# Reshaping a nanobody against a fungal Ser/Thr phosphatase

The starting design is a nanobody that sits across helices and neighbouring loops of a Ser/Thr protein phosphatase from Sordariomycetes. Nothing here is measured: structures and binding effects alike are computational predictions.

Target sequence: MDLTPTRVISHLLRHHGIPMVVAGELVLNYYNVPRVCHDIEICVPQSCSLEAARLLCSTSLFEPCQLDQQALDNYTEYKRGLPRVRTTDWVNPPQAAVILPASLYGLDPIEKVLVPPVSGPNIHMSKELAHLERRDMTSLPLPRLAPFLRGLAQRYLDSQDDMAMIAVEQLVDGLNLDEAWVQRNLAGSSPALFALVMKQVANKASRIDYVSDNKVTCFIGHQAEADAVRLIPGFE

Starting nanobody: EVQLVESGGGLVQAGGSLGLSCSASGLTSRILMTGWYRQAPGKQREFVARIRRNGDTRYADTVKGRFTISRDNAKNTVYLQMNSLKPEDTAVYYCSSILPGMESYWGQGTLVTVSS

In silico complex, binder last:
Amino acid sequence: MDLTPTRVISHLLRHHGIPMVVAGELVLNYYNVPRVCHDIEICVPQSCSLEAARLLCSTSLFEPCQLDQQALDNYTEYKRGLPRVRTTDWVNPPQAAVILPASLYGLDPIEKVLVPPVSGPNIHMSKELAHLERRDMTSLPLPRLAPFLRGLAQRYLDSQDDMAMIAVEQLVDGLNLDEAWVQRNLAGSSPALFALVMKQVANKASRIDYVSDNKVTCFIGHQAEADAVRLIPGFE
Amino acid sequence: EVQLVESGGGLVQAGGSLGLSCSASGLTSRILMTGWYRQAPGKQREFVARIRRNGDTRYADTVKGRFTISRDNAKNTVYLQMNSLKPEDTAVYYCSSILPGMESYWGQGTLVTVSS
């Protein structure tokens, strides 16, 4: 995973006053979920989506990019009709990015959902990002865990989006979330949302598979790791 | 890695029935969800049905009550039983499975033709 295209997008949008927050598989990796990353996913205010795409394409660093209709399926249908760009010849192979309204995942207003700036040596990086420079990742506008997880859960409740539900399960497993975390962070949520996430916490052991050596959750091998992931900025 | 092979396609009269199979090999214990999709000539691929690891199923509105998805874990096979077939069900049917990293694997498809 190369962060350079994501950091370029972040710099360009910030320089032109467009708020953004990173979403998608990179954020799942940040929270210790072993996803394969596809498109870069960024959220902006809904009114800025076309402006953000136009701005990026005005730089010669990006060009418009349509999804092939043959590539659309249940797992990518949410991208239908969203602005999409790809890097030009400065990245090989080209890297695509999709621009999402922040409201799609409950990440509006963006300034309220960001991980606060962090400094010093106390930053834990998930093993999924161990190959990356820490400062490259922490310089990105990342969502705090609670708003991010809540938004995915609400999307499942609203639309039966299986991908959102799998992401919720995986966040629970990647971070070994417990009842105390759910009480602290989701007690003010609807009863349906609270119950949905609590069920995933209760079912952690049932998702451990025999193929991996992981013993704590399907994504965590031992208790020392379970303790360390709580130190990821944004965990709360 | 997972390999998927569909079988059971063929020609059937309207009102008839046909059963499709999706046989999986490789890292099959890691599959989170398997689904059936179909594509008619000149049209976009569309969702038909899916079954999650925990057994939960979901169906497209156009097939509810006529199609049933099921799984045999001992054989690593997912089935699609299609009843009350209509000419508009004519398509190449594909199965697809996803793993925890959201790696998608697809079969090569099996043709179903429903004649009037």

Numbering runs sequentially along each chain, without an antibody scheme. In the nanobody's CDR2 loop, Arg50 and Arg58 form salt bridges with target Asp162, while Arg52 pairs with target Glu169. CDR1 rests against target Asp162, Tyr210 and Val211. CDR3 covers target Tyr75, Met163 and Ile166 and hydrogen-bonds to Val36 and Gln170. The framework meets the target loop around Asp73.

Each mutant builds on the best design so far, called the reference, and is compared with it.

## R52S + S104Y

Where R52S and S104Y are made, predicted affinity plunges. Serine removes the charge that pairs with target Glu169, while tyrosine adds bulk where Ser104 only grazes target Tyr75. The mutant has no reliable modelled placement, and either change could be responsible.

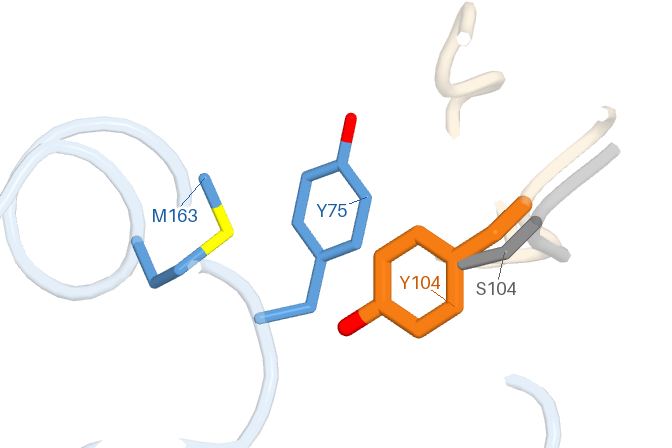
S104Y beside target Tyr75 and Met163, with the old side chain gray, the new one orange and target residues blue. In every panel, a dashed line is a polar contact in that particular model; the description keeps to bonds found in a majority of the models.

## S29L + M102N

Next comes S29L with M102N, and the predicted call is much weaker binding. In the reference, Ser29 touches target Tyr210, and Met102 lies against target Arg35, Met163 and Ile166. Polar asparagine may suit that largely greasy patch poorly, but the mutant's position is uncertain and leucine could also contribute.

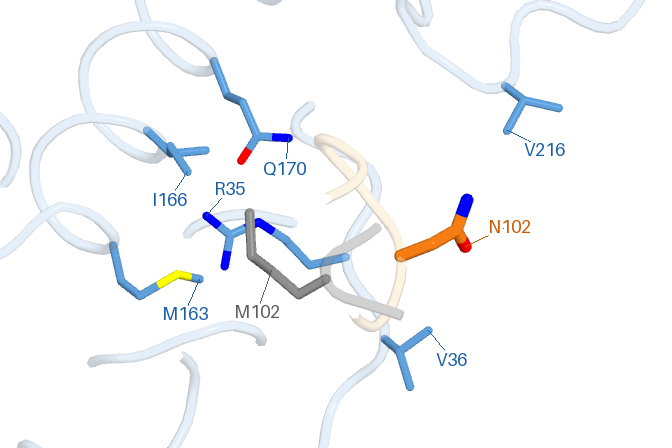
M102N among target Arg35, Val36, Met163 and Ile166.

## R52Y

So, R52Y versus the reference: the mutant is predicted to bind more weakly. Tyrosine hydrogen-bonds to target Asp162 and leans on Ile166, with several neighbouring contacts rearranging. These gains apparently do not repay the lost salt bridge to target Glu169.

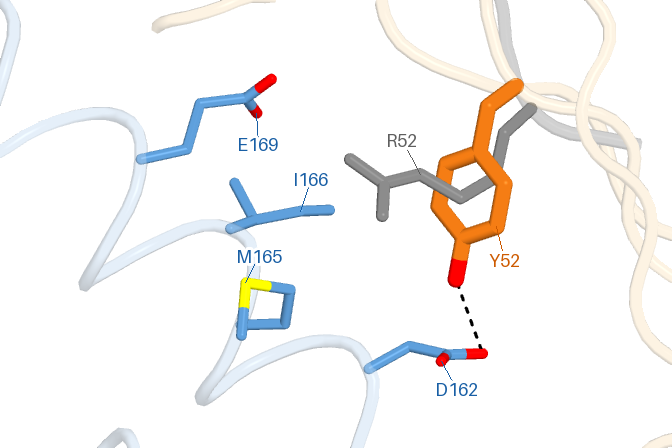
R52Y with target Asp162, Ile166 and Glu169.

## S96V

With S96V, the modelled binder appears to hold the target less tightly. Ser96, in CDR3, just brushes target Tyr75, and valine finds no lasting partner. Binder Met33 gains contact with target Ile166, so the contacts leave the decline largely unexplained.

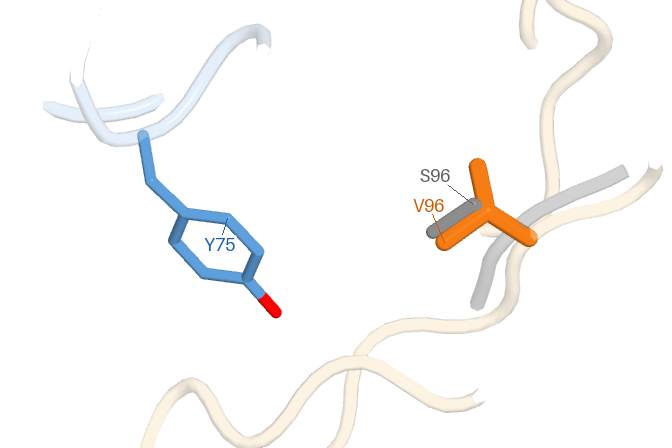
S96V near target Tyr75.

## M102W

Computed affinity drops when M102W is made. Tryptophan keeps this CDR3 position's contacts with target Arg35, Met163 and Ile166, and adds Tyr75. Touching more residues need not mean fitting better: the rigid ring may be harder to accommodate than flexible methionine.

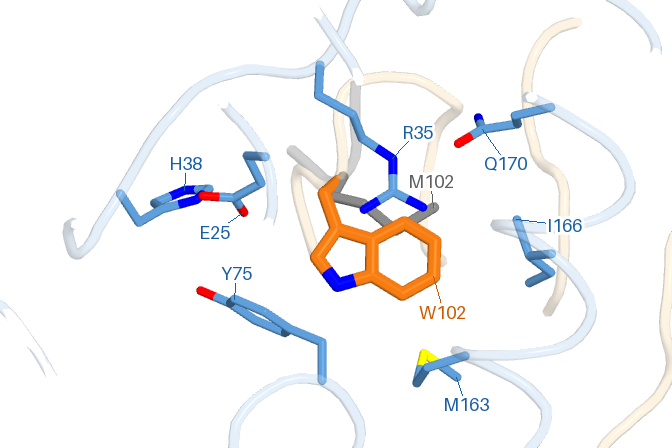
M102W among target Arg35, Tyr75, Met163 and Ile166.

## L32A

For L32A, the prediction is a steep loss of binding. Leu32, in CDR1, only skims target Ile166 and Gln170, yet the alanine mutant cannot be placed with confidence. A larger hydrophobic side chain may be needed to support the loop's shape.

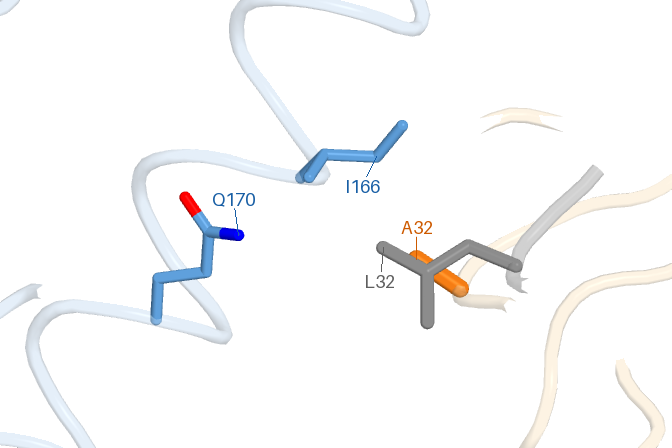
L32A beside target Ile166 and Gln170.

## M33F

Set against the reference, M33F is predicted to bind far more weakly. Phenylalanine preserves this CDR1 position's packing against target Asp162 and also reaches Ile166. The contacts do not explain the penalty, though the ring's shape may be awkward here.

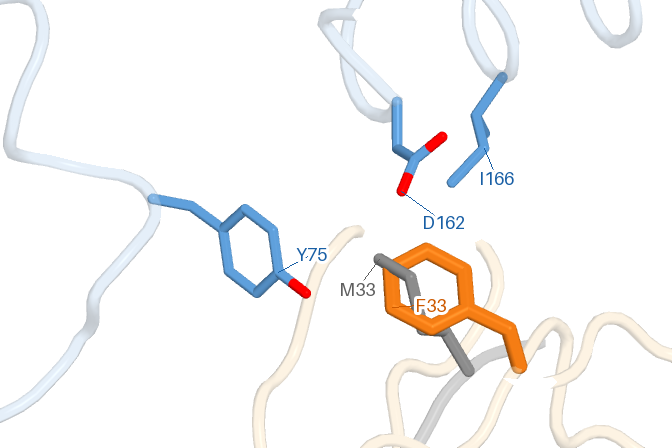
M33F with target Tyr75, Asp162 and Ile166.

## M33R + G101V

With M33R and G101V, the binder is expected to grip much less tightly. Arg33 trades methionine's packing for a salt bridge to target Asp162 and a hydrogen bond to Asn74. Val101 keeps glycine's backbone bond to target Val36 and adds packing there. Target Asn74 also gains binder Ile98 and Ser104 as partners while losing Tyr37.

Those contacts look attractive. Possible hidden costs are crowding another arginine around Asp162 and losing glycine's backbone freedom.

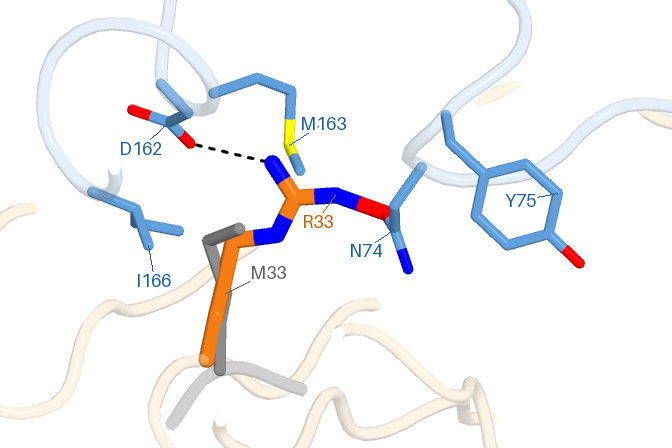
M33R among target Asn74, Tyr75 and Asp162.

## L32I

Where L32I is made, predicted affinity climbs sharply. Isoleucine settles against target Ile166, which leucine only skims, and binder Met33 and Arg52 now pack there too. Moving the side chain's branch closer to the backbone seems to improve the fit around this hydrophobic helix residue. This mutant replaces the starting design as the reference.

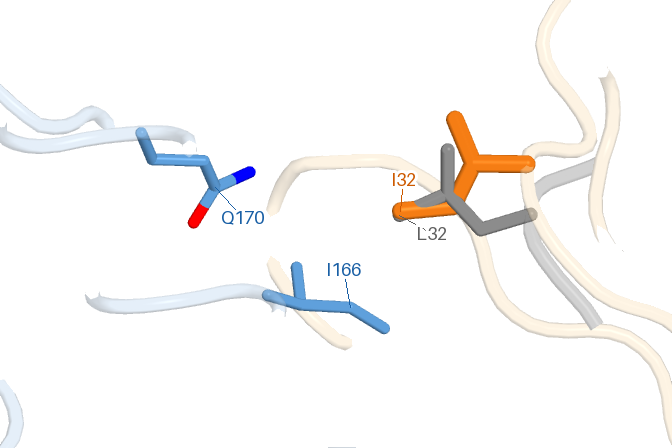
L32I beside target Ile166 and Gln170.

## R52N

The predicted verdict on R52N is greatly reduced binding. Short, neutral asparagine loses both the salt bridge to target Glu169 and the packing against Ile166. The binder shifts, its Pro100 meeting target Phe219 as its Ile98 leaves target Met163. Arginine's reach and charge probably both matter.

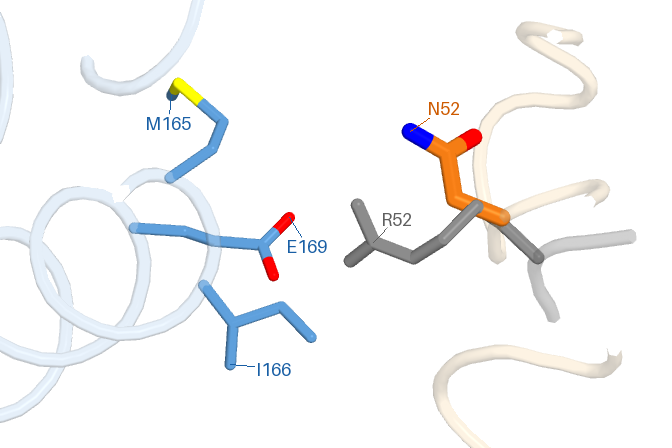
R52N with target Met165, Ile166 and Glu169.

## R58G

So, R58G against the reference: modelled binding is weaker. In the reference, Arg58 pairs with target Asp162, lies along Gln160 and hydrogen-bonds to that glutamine's side chain and backbone. Glycine keeps none of these contacts, which likely explains the loss.

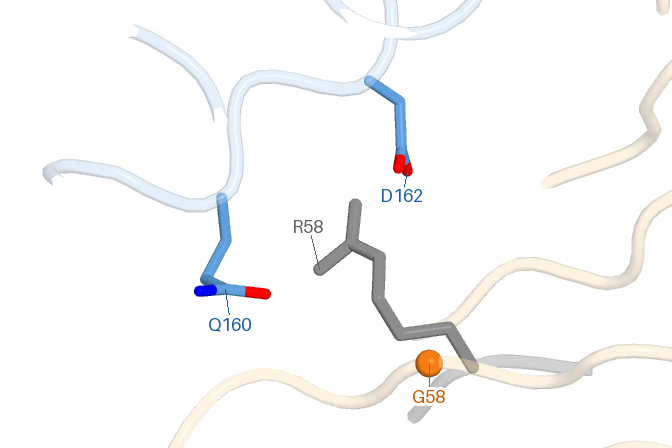
R58G beside target Gln160 and Asp162.

## P100S + M102G

With P100S and M102G, the modelled binder appears to hold on more tightly. Ser100 retains the backbone hydrogen bond with target Gln170. Gly102 gives up methionine's packing against target Arg35, Met163 and Ile166 but gains a backbone hydrogen bond with Tyr75. Meanwhile, binder Ser104 loses its bond to target Asp73.

Removing proline and adding glycine may let CDR3 settle more comfortably, though neither change can be credited alone. Both join L32I in the reference.

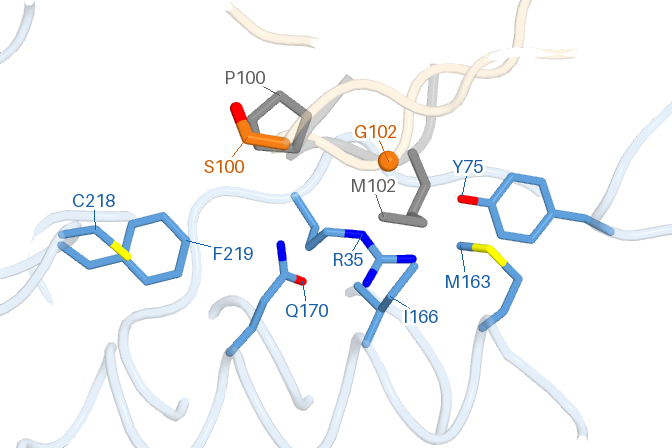
P100S and M102G among target Arg35, Tyr75, Met163, Ile166 and Gln170.

## M33S + I98R

Once M33S and I98R are made, computed affinity falls steeply. In the reference, Met33 touches target Asp162 and Ile166, while Ile98 touches target Asn74 and Met163. No dependable arrangement emerges for the mutant. Replacing two hydrophobic side chains with a small polar one and a charged one may undo this packing.

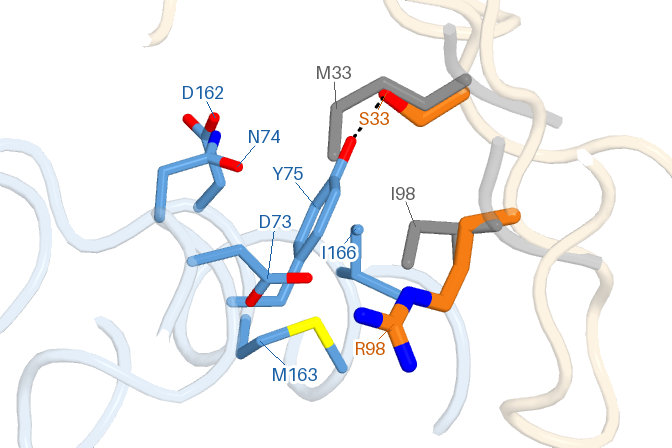
M33S and I98R with target Asn74, Asp162, Met163 and Ile166.

## I32T

Turning to I32T, the predicted call is reduced binding. Threonine branches like isoleucine but is smaller and polar, and only grazes target Ile166 and Glu169. The binder moves, bringing its Met33 and Tyr37 to target Tyr75 while its Gly102 loses the bond there. Branching alone does not seem to be enough.

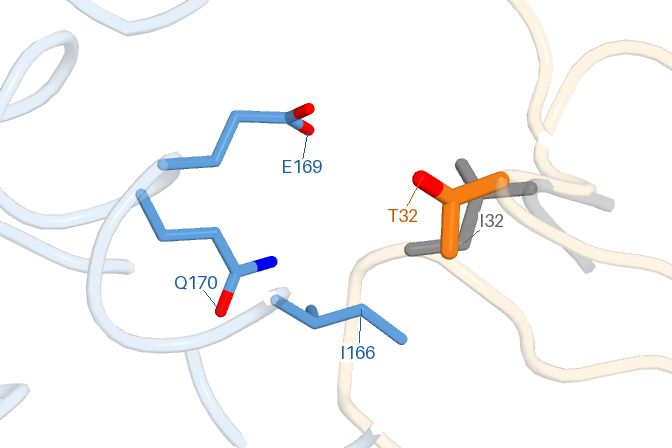
I32T near target Ile166, Glu169 and Gln170.

## R58H

Compared with the reference, R58H is expected to bind more weakly. Histidine still rests against target Gln160 but loses the hydrogen bond to its backbone and the salt bridge to Asp162. Binder Arg52 picks up a bridge to that aspartate, apparently without making up for the shorter, mostly neutral side chain.

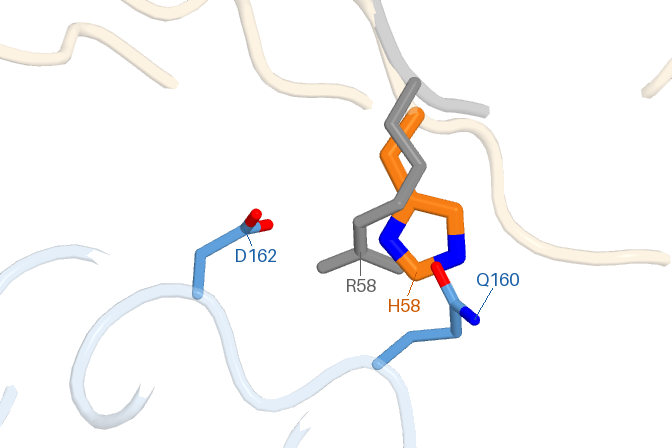
R58H beside target Gln160 and Asp162.

## M33L + G102M

With M33L and G102M, the binder's predicted hold is far looser. Leu33 keeps contact with target Asp162 but misses Ile166. The restored Met102 touches target Arg35 and Met163, giving up the backbone bond with Tyr75. At target Asp73, binder Ser104 regains a hydrogen bond while Trp106 loses its packing. The two changes' effects cannot be separated.

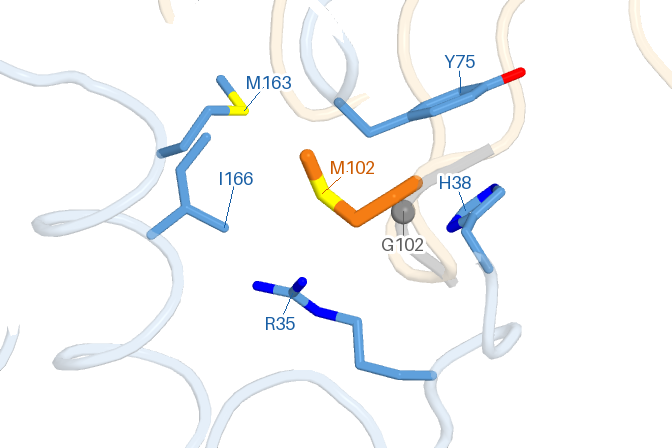
G102M among target Arg35, Tyr75 and Met163.

## What this target wants

The best design overall is L32I + P100S + M102G, with a confidently modelled interface and much stronger predicted binding than the start.

Final nanobody: EVQLVESGGGLVQAGGSLGLSCSASGLTSRIIMTGWYRQAPGKQREFVARIRRNGDTRYADTVKGRFTISRDNAKNTVYLQMNSLKPEDTAVYYCSSILSGGESYWGQGTLVTVSS

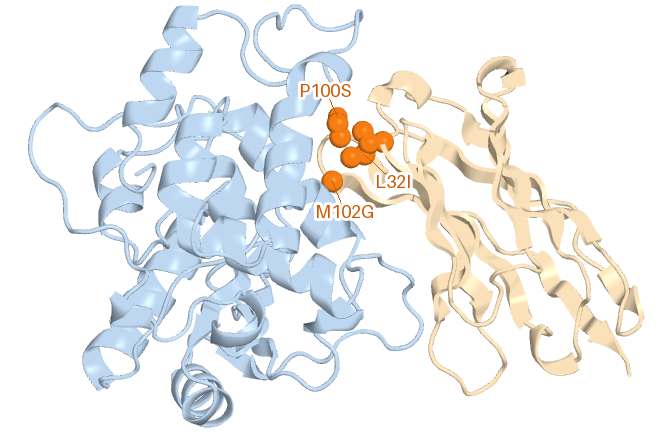
The final complex, with the target pale blue, the binder pale orange and the side chains changed by L32I + P100S + M102G as orange spheres.

The predictions favor arginines facing the target's acidic helix: binder Arg50 and Arg58 at Asp162, and Arg52 at Glu169. Every mutant replacing Arg52 or Arg58 fares worse, while Arg50 is untested. Around target Ile166, they favor hydrophobic side chains of a particular shape, with isoleucine at binder position 32 and methionine at 33.

In CDR3, the preferred combination keeps Ile98 against target Met163 and uses small residues, Ser100, Gly101 and Gly102, for backbone hydrogen bonds with target Gln170, Val36 and Tyr75. Framework Tyr37, Arg45 and Trp106 hold the target loop from Leu72 to Asn74.

The predictions argue against shrinking binder position 32, putting valine at 96, or placing aromatic rings at 33, 52 or 102, even when those rings add contacts.